Student: What surface of the target does this binder cover?

Tutor: A mostly helical patch on a YHS domain protein from Bdellovibrio, where two arginines lie among hydrophobic and amide side chains. The binder is a nanobody.

Student: Here are the sequences, each numbered sequentially rather than by an antibody scheme.

Target: MNTFSKLSVSAFLMLFVALTSFSAQARNISEWNLAQDNLAIQGYDPVAYFPEGGGQATQGDETLEIEHEGVLYRFANQDNLNLFLSNPDKYEPAYGGWCATAMGMGQKIVIVPERFIVKDDRLFLFSFLNGNDAKAMWEQNPAGLERRADFNWKKVSGEDPRGKQ

Starting binder: EVQLQESGGGLVQAGGSLRLSCAASGRTDIIYMMGWFRQAPGKEREFVAEINLSTGITYYADSVKGRFTISRDNAKNTVYLQMNSLKPEDTAVYYCAASDALTLKYDYWGQGTQVTVSS

A model of the two together, with the target as the first chain:
Amino acid sequence: MNTFSKLSVSAFLMLFVALTSFSAQARNISEWNLAQDNLAIQGYDPVAYFPEGGGQATQGDETLEIEHEGVLYRFANQDNLNLFLSNPDKYEPAYGGWCATAMGMGQKIVIVPERFIVKDDRLFLFSFLNGNDAKAMWEQNPAGLERRADFNWKKVSGEDPRGKQ
Amino acid sequence: EVQLQESGGGLVQAGGSLRLSCAASGRTDIIYMMGWFRQAPGKEREFVAEINLSTGITYYADSVKGRFTISRDNAKNTVYLQMNSLKPEDTAVYYCAASDALTLKYDYWGQGTQVTVSS
């Protein structure tokens, strides 16, 4: 009578998977700047900003999507999708899709997807409101604003900023 | 126009403590951030600590976390740097700096005060 031993093994494996799933660090997507269906960066391709993805802001294709830890990303092509899967932390925006300059001031401000900086394998996005060029402001003190934004994002969201490691 | 004056530098043995002060004068109503930077001979100036004067939020370089504490006295327009567990690597000229809210960069600098940590 080996039916009892098979059930015990299956229950143990399911319990082990459940325990490892609960130990995974959960993302607080309610703090992220997301559009309908948790779409990040207004549907712009996060990899396209980086040199290996073309180095410019590029809209993603709605047929090329990945959900990563509750956040929906679109990609301009399959190569960029594959690059994202190989290292999502690198390609995700540093502060949940909020303006990096504003996050350096402890505030959440929507971004213009075409306003960005890639530096040290990190993606920073910026607002441009009423003639206020947040990217230009960032460039006046990038080291100071980055350290403040990293701290403020951790405090606001409970998670580490992306690309830090 | 903002003027900054540091004080409290000196010679101290490793493991010792010093407290630096920076008094701000002039247009102090425009100051958003105040901080400390340091420059050792032959090295670039590096960030040490800073404080938002409105919120009191503090930021530290990794090399000084747990050893240094920045604080403020807004009534005196003064910030302090309490430096504990000092190491020879902390030897530098320490500069006070201030940033306004319009530029978010450090436009105002003190003359510096020497801190020397002997082994």

How do they meet?

Tutor: Binder Glu50 forms salt bridges with target Arg147 and Arg148, while binder Phe47, Met33, Ile57 and Tyr59 pack around those arginines and target Phe151. The binder's CDR3 loop reaches target Met137 and Asn141. All structures and binding outcomes here are computed, not measured. Each variant is built on and compared with the template, the best design so far.

Student: Does the Tyr32→Ile variant lose affinity for the target?

Tutor: Yes, predicted affinity falls sharply, so we keep the template. Tyr32, in CDR1, only grazes target Met105, yet with isoleucine there is no reliable docked structure. So light a contact hardly explains the loss; perhaps the ring also supports the binder's loops.

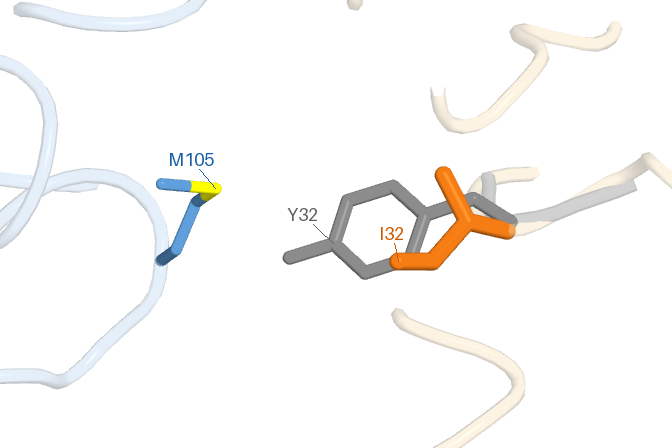
Tyr32→Ile beside target Met105, with the old side chain gray, the new one orange and target residues blue. The close-ups each come from a single predicted structure, whose polar contacts are dashed; a bond that most other predictions lack is treated as absent in the text.

Student: Does Tyr32→Met/Met33→Trp raise, lower or preserve binding?

Tutor: It lowers predicted binding and is set aside. Tyr32 brushes target Met105 and Met33 rests against target Arg148, but the variant has no dependable pose. Losing the tyrosine ring or crowding the arginine with tryptophan could each be responsible.

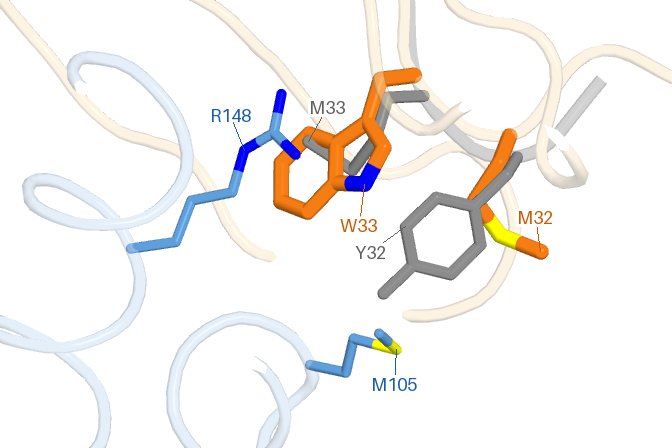
Tyr32→Met/Met33→Trp with target Met105 and Arg148.

Student: If we swap in Asp107→Ala, does the binder hold on any differently?

Tutor: Not really; the predicted hold is about the same, and the template stays. Neither side chain at this CDR3 position makes a lasting target contact, so the charge seems dispensable.

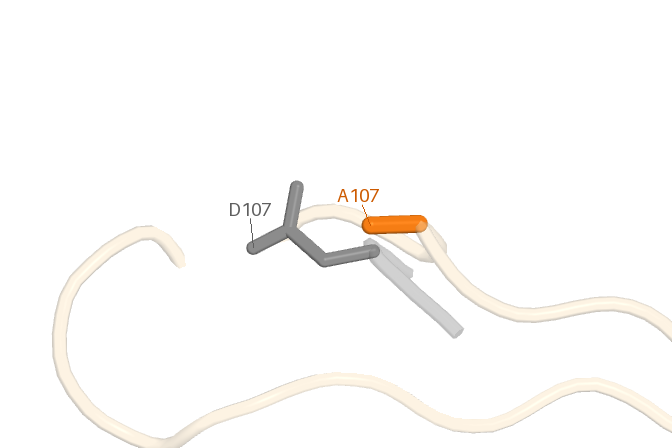
Asp107→Ala, with no target residue near enough to draw.

Student: What is your verdict on Ser99→Glu/Ala101→Lys: a help, a hindrance or neither?

Tutor: A large predicted help, and this becomes the template. Neither original CDR3 residue engages the target steadily. Glu99 now forms a salt bridge with target Arg148 and a hydrogen bond to target Asn141, although binder Ile57 leaves target Phe151. Lys101 finds no steady partner. The longer, acidic glutamate is the likelier contributor, but the changes come together.

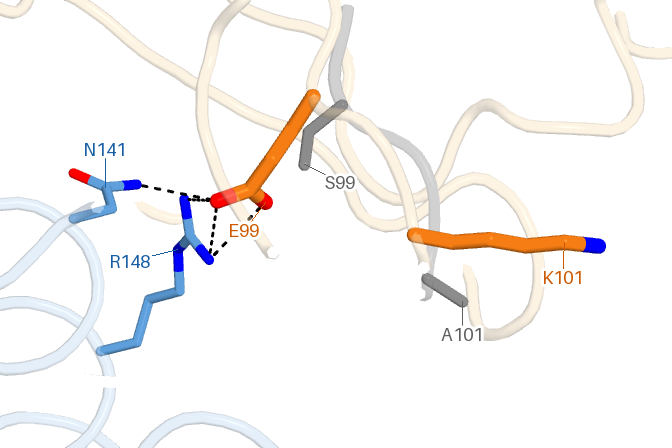
Ser99→Glu/Ala101→Lys with target Asn141 and Arg148.

Student: What would you anticipate from Tyr59→Ser?

Tutor: A steep decline in predicted binding, so Tyr59 stays. This CDR2 residue lies against target Arg148 and Phe151 and hydrogen-bonds to target Asn152. With serine, no convincing complex emerges. It keeps a hydroxyl but presumably lacks the reach and broad surface of the ring.

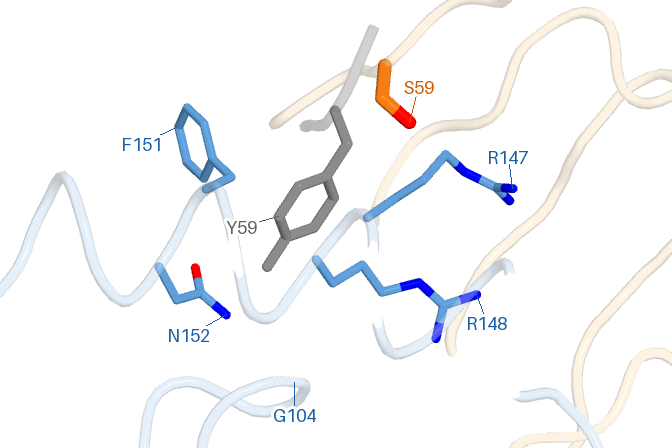
Tyr59→Ser with target Arg147, Arg148, Phe151 and Asn152.

Student: Could Tyr59→Asp/Leu104→Lys strengthen binding?

Tutor: No, it is predicted to weaken binding greatly and is dropped. Besides removing the Tyr59 ring, it replaces a CDR3 leucine that nestles against target Met105, Met137 and Leu145, with its backbone hydrogen-bonded to target Asn141. The variant cannot be placed confidently. Charges probably suit neither packing site, though their effects can't be separated.

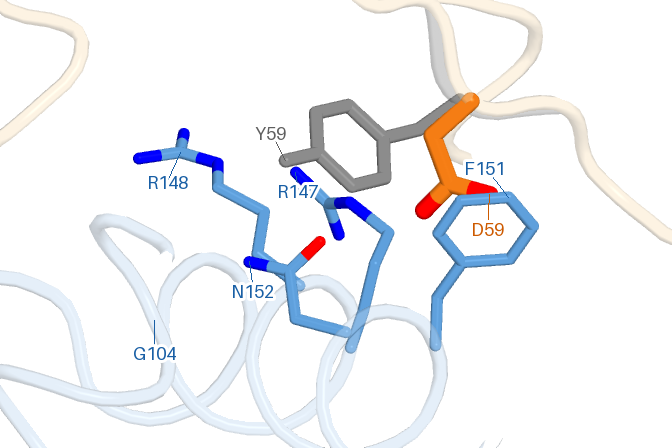
Tyr59→Asp, overlaid on the earlier design's pose, near target Arg147, Arg148, Phe151 and Asn152.

Student: Does the Ile30→Ser/Asp107→Ala variant lose affinity?

Tutor: No, it gains predicted affinity and becomes the template. Neither position holds a steady target contact, before or after. Elsewhere, binder Tyr32 settles against target Met105, while the Leu104 backbone loses its bond to target Asn141. Since Asp107→Ala alone is neutral on the starting design, Ser30 may be acting indirectly through CDR1, but the contacts don't establish that.

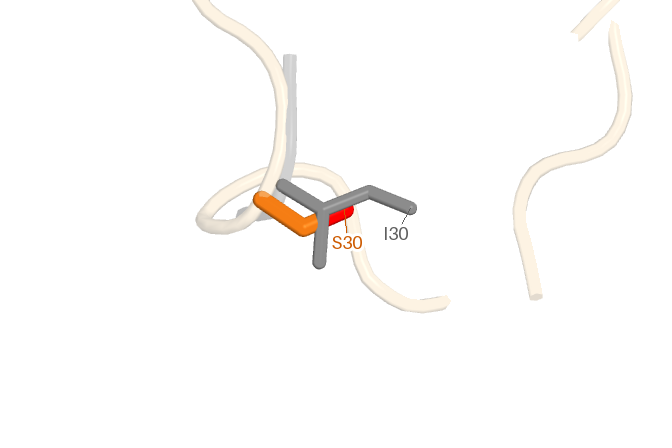
Ile30→Ser, with no target residue within drawing range.

Student: Does Thr58→Ala/Ala107→Asp raise, lower or preserve binding?

Tutor: It preserves predicted binding, leaving the template in place. Ala58 in CDR2 skims target Phe151, where threonine has no steady contact, and position 107 remains unengaged. Binder Leu104 regains its backbone bond and Lys105 meets target Gln140, but Tyr32 leaves target Met105 and Leu104 leaves target Leu145. These shifts may cancel.

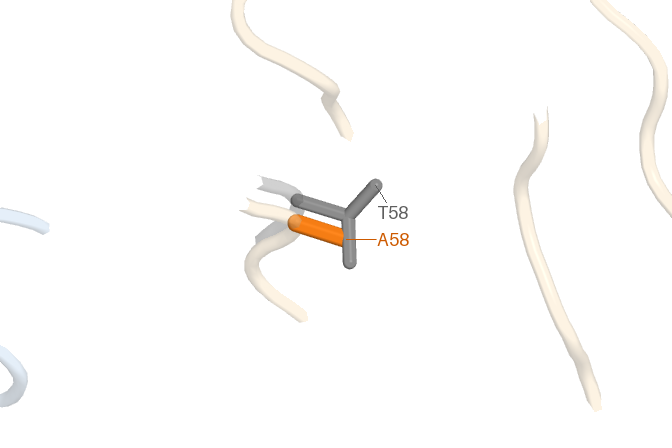
Thr58→Ala, with no target residue close enough to show.

Student: With Tyr32→Phe/Thr103→Ser, does the binder hold on any differently?

Tutor: Yes, it is predicted to lose hold, so neither change is kept. Phenylalanine packs against target Met105 as tyrosine does, and CDR3 Ser103, like threonine, just brushes target Met137 and Gln140. A hydroxyl and a methyl group are gone, but the contacts don't explain the decline.

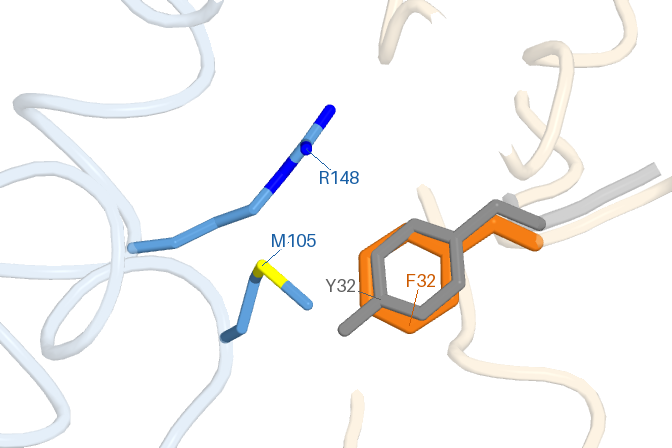
Tyr32→Phe with target Met105 and Arg148.

Student: Is Tyr59→Arg/Leu104→Glu a help, a hindrance or neither?

Tutor: A major predicted hindrance, and the template stands. The original residues pack against target Arg148 and Phe151 and against the methionine-rich patch, respectively; the variant has no trustworthy pose. Arg59 would bring positive charge toward the target's arginines, and Glu104 would put negative charge on a greasy surface. Either could hurt.

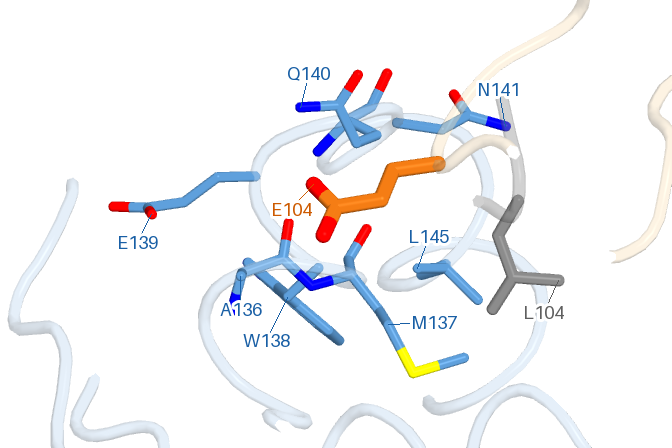
Leu104→Glu, overlaid on the earlier design's pose, near target Met137, Asn141 and Leu145.

Student: What would you expect from Tyr59→Glu?

Tutor: A decline in predicted binding, so it isn't adopted. Glu59 packs against target Arg147 and forms a salt bridge with it, but gives up the tyrosine's contacts with target Arg148, Phe151 and Asn152. Binder Glu50 also loses its bridge to Arg147, and Glu99 its bond to target Asn141. The new bridge seems merely to replace an existing one, at the cost of the ring's packing.

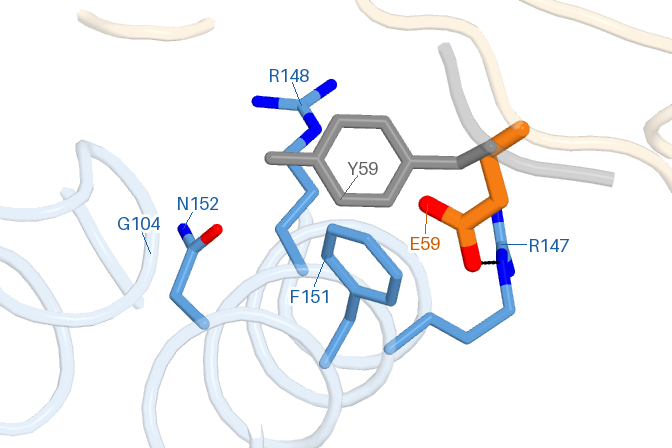
Tyr59→Glu with target Arg147, Arg148, Phe151 and Asn152.

Student: Could Tyr106→Val strengthen binding?

Tutor: Yes, predicted binding improves, making this the template. The CDR3 tyrosine only grazes target Asn141 and Arg148, and valine grazes just Asn141. Meanwhile, binder Glu50 gains packing against Arg148, and the Leu104 backbone recovers its bond to Asn141. Removing a bulky, little-used ring may let neighboring residues seat better.

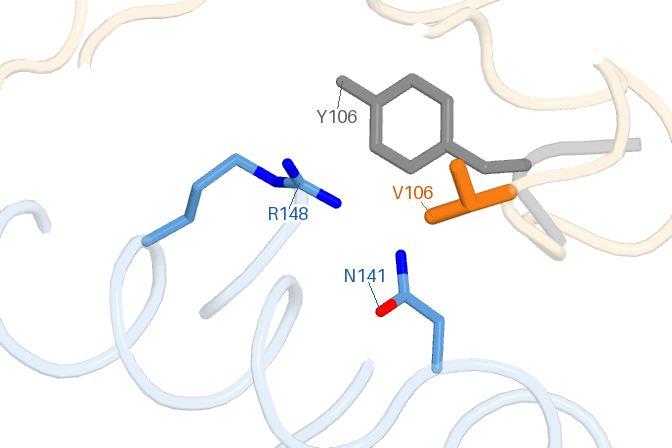
Tyr106→Val with target Asn141 and Arg148.

Student: Does the Tyr32→Phe/Tyr59→Phe variant lose affinity?

Tutor: No, predicted affinity is roughly preserved, and the template is unchanged. Phe32 still meets target Met105. Phe59 keeps target Arg148 and Phe151, adding Arg147 but losing Asn152. Binder Ile57 and Lys105 gain packing, while Glu50's packing and Leu104's backbone bond lapse. The rings seem to matter more than their hydroxyls. That also casts suspicion on Thr103→Ser in the earlier pair, though the template differs.

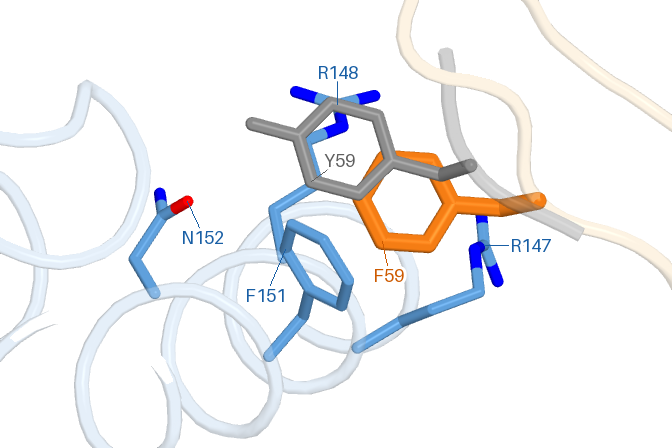
Tyr59→Phe with target Arg147, Arg148, Phe151 and Asn152.

Student: Does Tyr59→Trp/Val106→Ala raise, lower or preserve binding?

Tutor: It lowers predicted binding greatly and is discarded. Trp59 packs against target Arg147, Arg148 and Phe151 but loses Asn152, and Ala106 gives up valine's light touch on target Asn141. Binder Tyr32 trades target Met105 for a hydrogen bond to Arg148, and Ile57 reaches Phe151, while Glu50 and Leu104 lose some packing. The larger ring may shift the binder, or alanine may leave a gap.

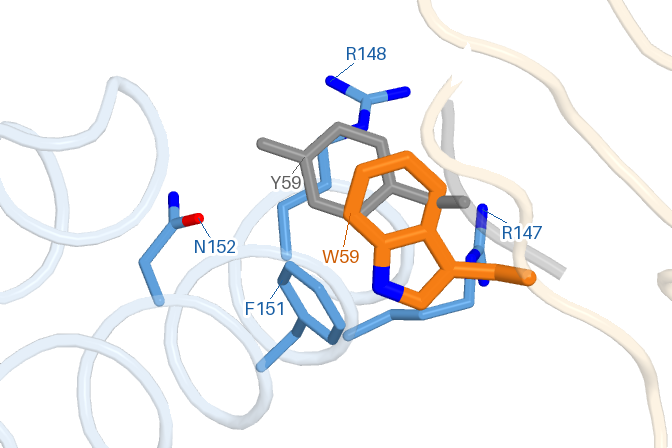
Tyr59→Trp with target Arg147, Arg148, Phe151 and Asn152.

Student: If we swap in Glu99→Leu, does the binder hold on any differently?

Tutor: Yes, its predicted hold is far weaker, so Glu99 stays. Leucine can supply neither the salt bridge to target Arg148 nor the hydrogen bond to target Asn141, and no reliable pose remains. This single change supports the idea that glutamate drives the earlier gain alongside Lys101.

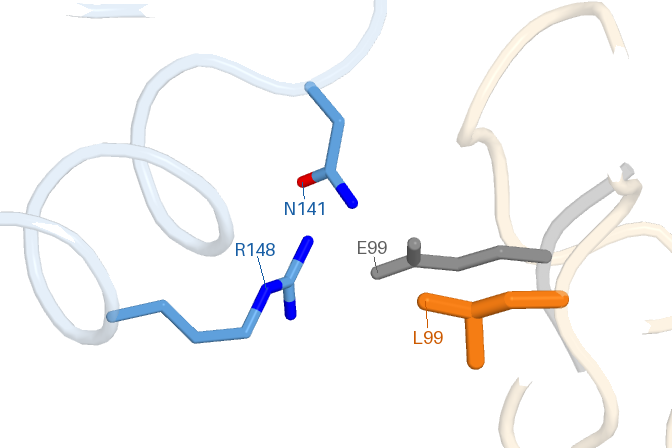
Glu99→Leu with target Asn141 and Arg148.

Student: Which design comes out best overall?

Tutor: The one carrying Ile30→Ser/Ser99→Glu/Ala101→Lys/Tyr106→Val/Asp107→Ala. It has a confidently modelled interface and is predicted to bind far better than the start.

Final binder: EVQLQESGGGLVQAGGSLRLSCAASGRTDSIYMMGWFRQAPGKEREFVAEINLSTGITYYADSVKGRFTISRDNAKNTVYLQMNSLKPEDTAVYYCAAEDKLTLKVAYWGQGTQVTVSS

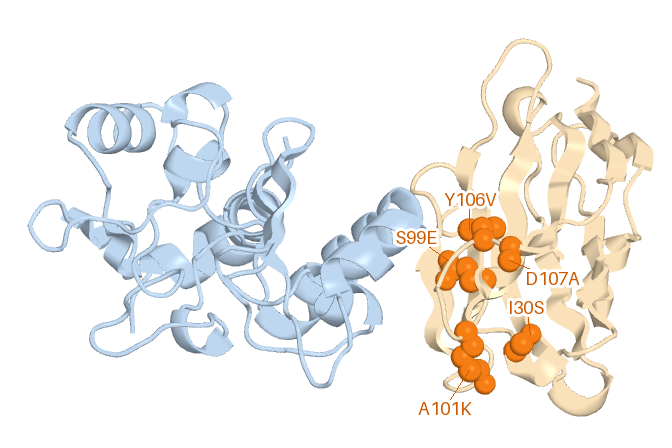
The final complex, with the target pale blue, the binder pale orange and side chains that differ from the start as orange spheres.

Student: What does this target want from a binder?

Tutor: The predictions favor acidic side chains at binder positions 50 and 99, pairing with target Arg147 and Arg148, with Glu99 also reaching target Asn141. Binder Phe47 and Met33 pack along those arginines, though neither they nor Glu50 is varied alone.

They favor tyrosine or perhaps phenylalanine at binder 59, against target Arg148 and Phe151, and at binder 32, against target Met105. Leucine at binder 104 suits the hydrophobic patch of target Met105, Met137 and Leu145, and valine does better than tyrosine at binder 106.

They argue against isoleucine at 32, small or charged residues at 59, and leucine at 99. Charge at 104, tryptophan at 33 or 59, and alanine at 106 also look risky, though that evidence comes only from paired changes.